Scientist: A lone phenylalanine sits among the aspartates of a loop, next to a helix, on our target, a Roadblock/LC7 domain protein from Teredinibacter turnerae.

The target sequence is: MKKIASDLIPIVEEHCKQLLQETSGVFTVVLATADGFDIASASIRGTDPAKIAAMSSSMMSICAAAADETHLGSTNGMTITSDKGLLYSTYIEINGLNYILCVIADSSVIQAQVIYRCNDLSKRLKFL

The starting minibinder, 63 residues long, is: SKWKRRLALLRRKRGRLQQLIAEEPDPDGPDGRILKALVAAVKALIELTKRKIVASDAAAARN

A model of the two together, with the target as the first chain:
């Protein structure tokens, strides 16, 4: 298992802050291991990144089971769309391991921009 | 197999959720109840995945 080195965590957190700053409407960004441990986050609201990480990890498994039963193939992510905003979670690969990137935003956000910025962050972290 | 890898991951997710429940200062509050609901969902997915493994093994044994 190619875990992110502890001295690289501040760099990963800076990328999370960058996503938050560059994407209008985003107020929380959490990067988690696939099994639900938060490893980096940035937020302008009071949040508990550990609970967000575990929730997102668990919900991705529920989505995977639903995708199996509806013959959609592999689950890449999920979106919760609500009247006050959205939550977008997606798998990203870092050094050959899957992580979960969770982004939470208010209703001013453009969902396509969130997806684009998450893909961009994934590219920047791919060979960390 | 994909089902065995999924089962291993689900067990780790259950363990992480159980750890967070044990650390929750108010387990009967909204956060505690949400974590417990997620544990229940993950346990159900574990049982479903075990059944997929049994079915997959039975199909392989017939061929």

Colleague: Two of the binder's helices lie against that site. Every structure and every shift in binding here is computed, and none is measured in a lab.

Scientist: What does Lys13Glu do, in the binder's first helix?

Colleague: Computed binding goes up, making this the incumbent. The lysine rests against the target's Asp35 and Ser57 and hydrogen-bonds to Ser61 and the Ser57 backbone. Glutamate still touches Asp35 and bonds to both serines, while binder Arg6 gains contact with target Ala64. The serine hydroxyls may suit an acceptor here, despite the nearby acid.

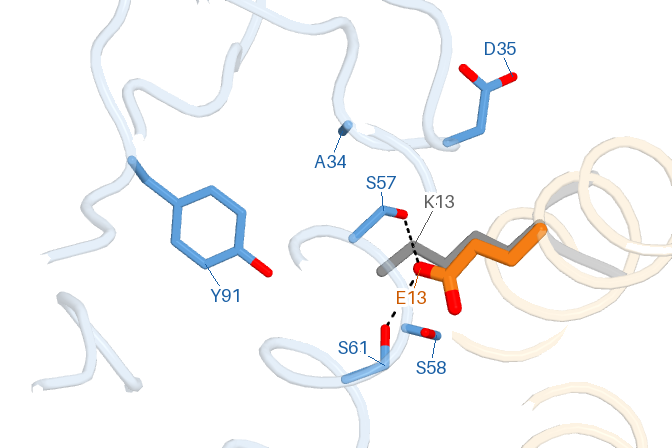
Lys13Glu beside Asp35, Ser57 and Ser61, with the old side chain gray, the new one orange and target residues blue. Only one of the repeated predictions is pictured each time, with dashes for its possible hydrogen bonds; the text follows the consensus of the predictions, so the two can differ.

Scientist: And Arg6Lys, Arg12Lys and Leu20Lys together, along that helix?

Colleague: Computed binding falls steeply. In the incumbent, the arginines form salt bridges with target Asp68 and Asp35, and Leu20 touches target Ala50. The variant cannot be placed reliably, so its contacts are unknown and no single change can be blamed.

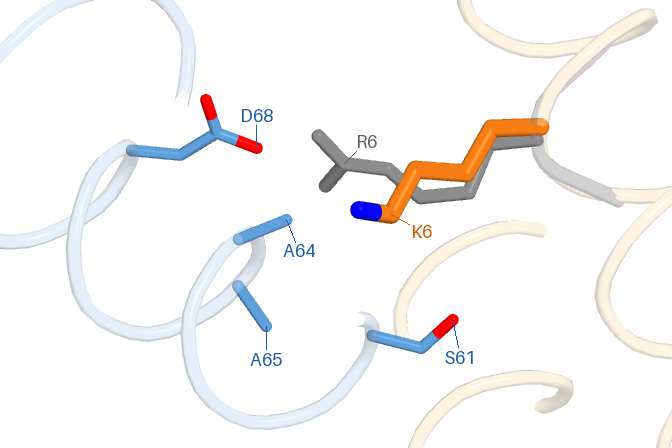
Arg6Lys near target Ala64 and Asp68, with the variant laid onto the earlier design's pose.

Scientist: What about Leu17His, also in the first helix?

Colleague: It sends computed binding far down. Histidine keeps the leucine's contact with target Ala54 and adds a hydrogen bond to Ser58. Some packing appears elsewhere, but binder Arg16 and Leu20 lose theirs against target Gly36 and Ala50. With these neighbours, fitting the polar ring may cost more than its bond returns.

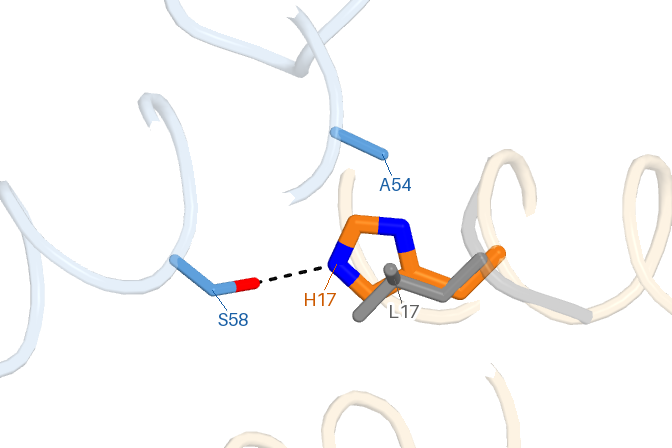
Leu17His with target Ala54 and Ser58.

Scientist: How does Asp31Ser fare, in the second helix?

Colleague: Computed binding goes down. Aspartate lies against target Lys51 and forms a salt bridge with it, whereas serine offers only a hydrogen bond. That lysine probably prefers a charged partner.

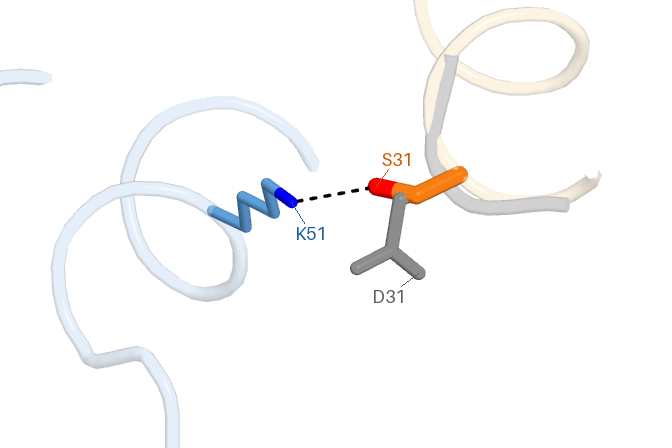
Asp31Ser with target Lys51.

Scientist: Suppose Leu9Tyr, Leu20Arg and Asp31Val come together.

Colleague: That trial brings a large drop in computed binding. It replaces the leucine lying on target Ala34 and Asp35, the leucine on Ala50 and the acid paired with Lys51. With no dependable predicted arrangement, contacts cannot tell us which matters most.

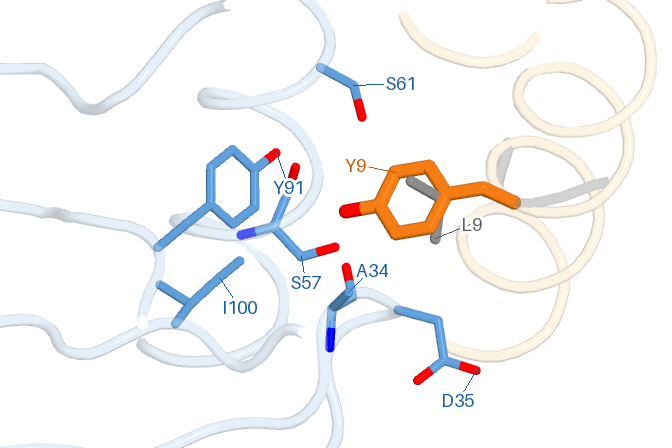
Leu9Tyr, overlaid on the earlier design's pose, near target Ala34, Asp35 and Tyr91.

Scientist: What happens with Lys4Arg, Glu13Ile and Leu17His, all in the first helix?

Colleague: Computed binding rises, and all three pass into the new incumbent. Position 4 has no stable target contact before or after. Isoleucine gives up the glutamate's hydrogen bonds but fits against target Asp35, Ser57 and Ser58. His17 nestles against target Ala54 and Ser58, bonding to Ser58 and the Ala54 backbone. Binder Ala41 and Val42 also pick up contacts with target Ile62 and Ser58.

Since histidine alone is so costly, its effect seems to depend on its surroundings. Isoleucine one turn away may let it settle better, though the trial doesn't separate the changes.

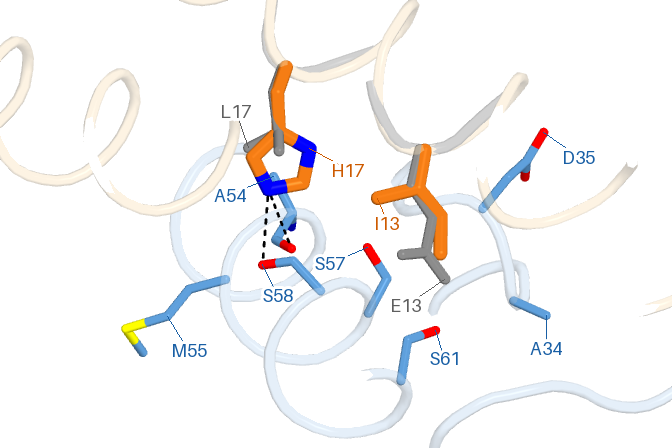
Glu13Ile and Leu17His with target Asp35, Ala54, Ser57 and Ser58.

Scientist: And Leu20Phe on that design?

Colleague: Computed binding goes down sharply. Leucine touches target Ala50, and the ring reaches Lys51 and Ala54 as well. However, binder Arg16 loses its salt bridge to target Asp38, and His17 and Ala41 lose packing against target Ser58 and Ile62. The added bulk plausibly pushes more useful contacts apart.

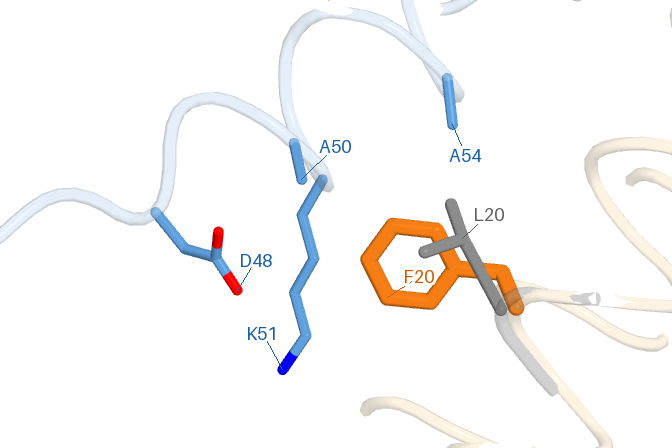
Leu20Phe with target Ala50, Lys51 and Ala54.

Scientist: What do Lys2Arg, Ile13Lys and Ile34Met do as a set?

Colleague: They lower computed binding greatly. Position 2 keeps its salt bridge to target Asp68, and Met34 reaches target Lys51, where isoleucine has no lasting contact. Lys13 trades packing against target Ser58 for hydrogen bonds to Ser61 and the Ala34 backbone. Meanwhile binder Arg16 loses its hold on target Gly36. That disturbance at the loop could explain the drop, but its source isn't isolated.

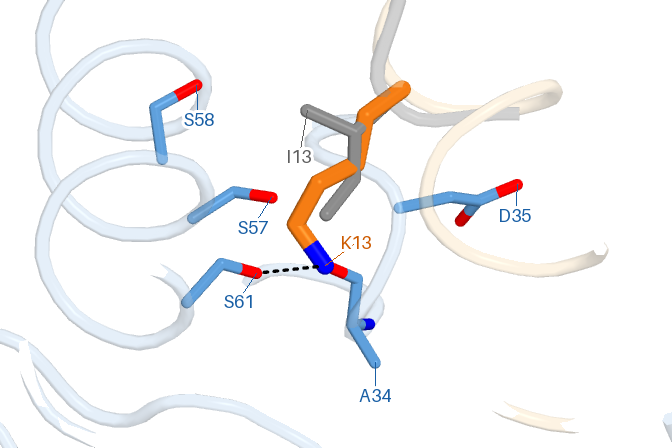
Ile13Lys with target Ala34, Asp35, Ser57 and Ser61.

Scientist: How about Leu10Phe, in the first helix?

Colleague: Computed binding ends up far lower. Leucine only grazes target Ser61, and phenylalanine sits firmly against it. In exchange, binder Trp3, Arg6 and Ile13 lose packing with target Asp68, Ala64 and Ser57, respectively. The ring may act as a wedge under the helix.

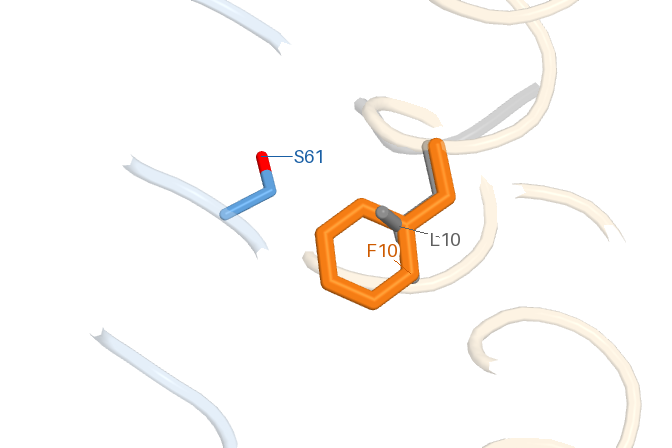
Leu10Phe with target Ser61.

Scientist: And Ala41Met, in the second helix?

Colleague: Computed binding declines. Methionine retains the alanine's contact with target Ile62 and extends to Ser58, but binder His17 stops packing against that serine. The two side chains may be competing for space.

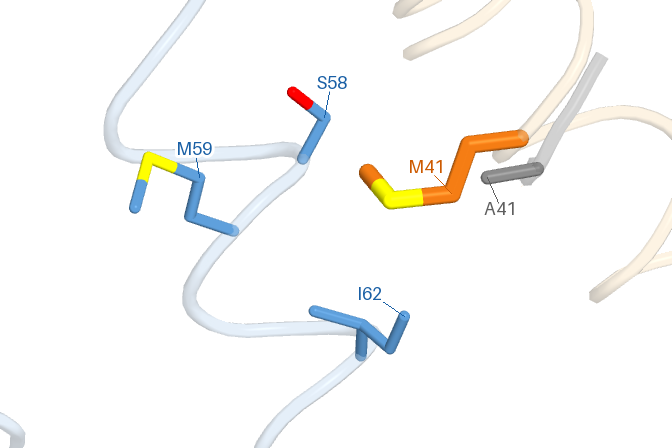
Ala41Met with target Ser58, Met59 and Ile62.

Scientist: What does Leu9Asn give?

Colleague: Lower computed binding. Leucine covers Ala34 and Asp35 in the target's loop, while the polar asparagine hardly reaches them. Binder Arg6 and Arg16 also lose packing against target Ala64 and Gly36, so the leucine may help seat the whole helix.

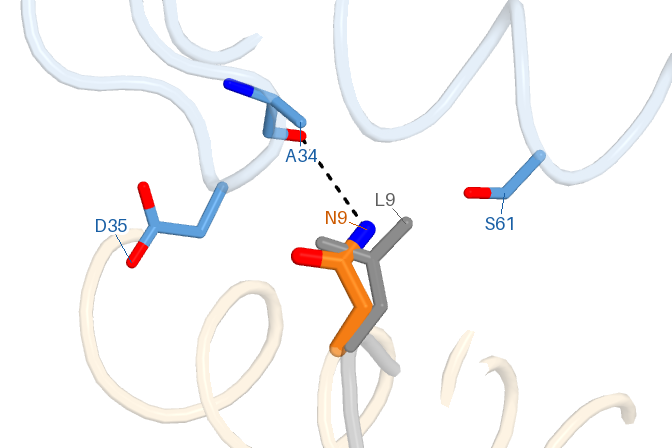
Leu9Asn with target Ala34, Asp35 and Ser61.

Scientist: What about Lys2Arg alone?

Colleague: Computed binding is essentially unchanged, and the incumbent stays. Either positive side chain pairs with target Asp68, and binder Val42 loses contact with target Ser58 at no evident cost. This suggests that the drop in the earlier combination involves Ile13Lys, Ile34Met or both.

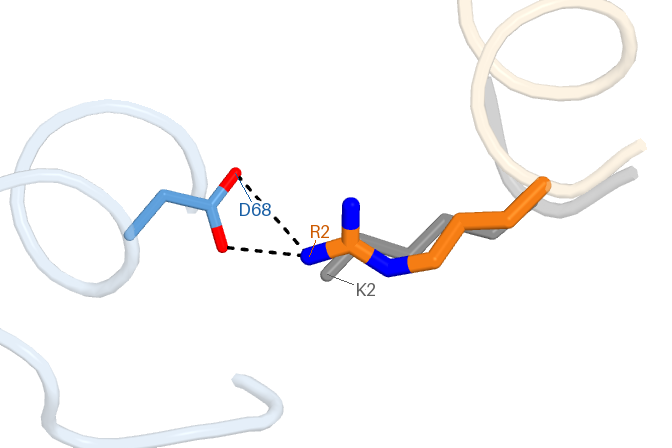
Lys2Arg with target Asp68.

Scientist: And Arg16His, in the first helix?

Colleague: Computed binding goes down a long way. Like arginine, histidine lies against target Gly36 and Phe37 and bonds to the Gly36 backbone, and it adds a bond to the Asp35 backbone. But the salt bridge to Asp38 disappears, as does binder Val42's contact with target Ser58. A shorter, mostly neutral side chain probably cannot satisfy this acidic loop.

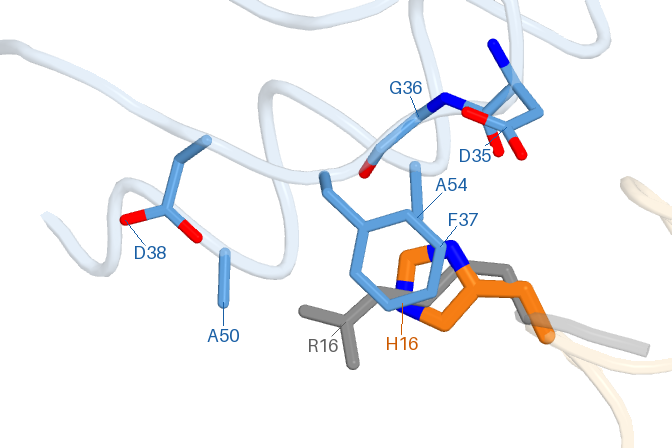
Arg16His with target Asp35, Gly36, Phe37 and Asp38.

Scientist: Where does Leu9Ala leave things?

Colleague: Computed binding drops. Alanine loses target Ala34 and merely brushes Asp35, while binder Trp3 and Arg6 lose packing with target Asp68 and Ala64. Taken with asparagine, this suggests that position 9 needs both nonpolar character and enough reach.

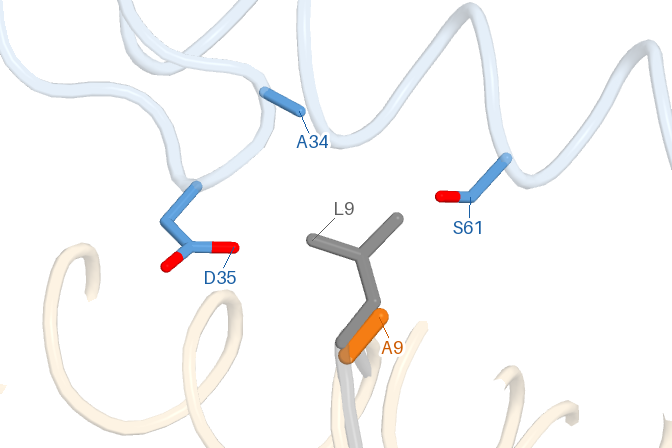
Leu9Ala with target Ala34, Asp35 and Ser61.

Scientist: What about Glu24Phe, in the loop between the binder's helices?

Colleague: Computed binding holds about level, so the change isn't kept. A salt bridge with target Lys51 gives way to a glancing contact with Asp48. Binder Asp31 ends up near that like-charged Asp48, and Leu45 shifts from target Ser61 to Ala65. The lost bridge may be dispensable because Asp31 still pairs with Lys51.

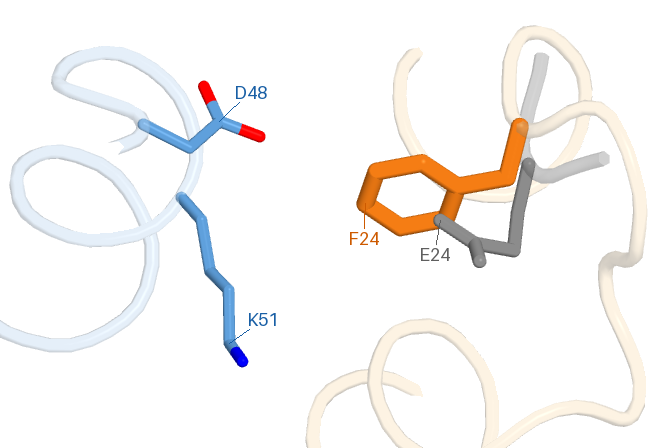
Glu24Phe with target Asp48 and Lys51.

Scientist: And Val39Leu, in the second helix?

Colleague: Computed binding goes up, and this becomes the incumbent. Neither residue touches the target consistently, so contacts don't explain the gain. Leucine generally favors helices more than valine does and might steady the binder, but that is conjecture.

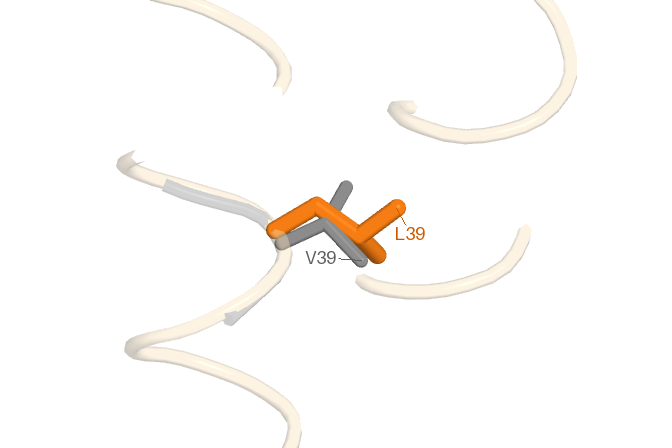
Val39Leu, with no target residue close enough to be drawn.

Scientist: Which design is best overall?

Colleague: That one, with predicted binding far above the start. Relative to the starting sequence, it carries Lys4Arg, Lys13Ile, Leu17His and Val39Leu.

Its sequence is: SKWRRRLALLRRIRGRHQQLIAEEPDPDGPDGRILKALLAAVKALIELTKRKIVASDAAAARN

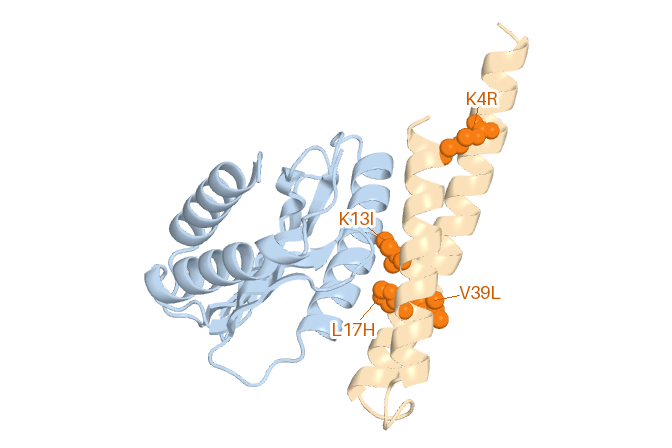
The final complex, with the target pale blue, the binder pale orange and side chains that differ from the start as orange spheres.

Scientist: So what does this target want from a binder?

Colleague: At the target's acidic loop, the predictions favor binder Arg16, which spans Gly36, Phe37 and Asp38, and a leucine-sized nonpolar residue at 9. Binder Arg12 pairs with Asp35 there, though it is never changed alone. Against the target's small helical residues, Ala54, Ser57 and Ser58, they favor Ile13 with His17, a pairing supported only as a set with Arg4.

The binder's second helix lays nonpolar side chains at 34, 38, 41, 42 and 45 across target Met55, Ser58, Ser61 and Ile62, with leucine preferred at 39, off the interface. Opposite charges line the edges. Binder Lys2 and Arg6 meet target Asp68, Lys52 meets target Glu69, and Asp31 appears to matter more than Glu24 for target Lys51.

The predictions argue against extra bulk at binder positions 10, 20 and 41, a small or polar residue at 9, and removing the charge at 16 or 31. They favor keeping the existing fit intact over adding a contact that displaces others.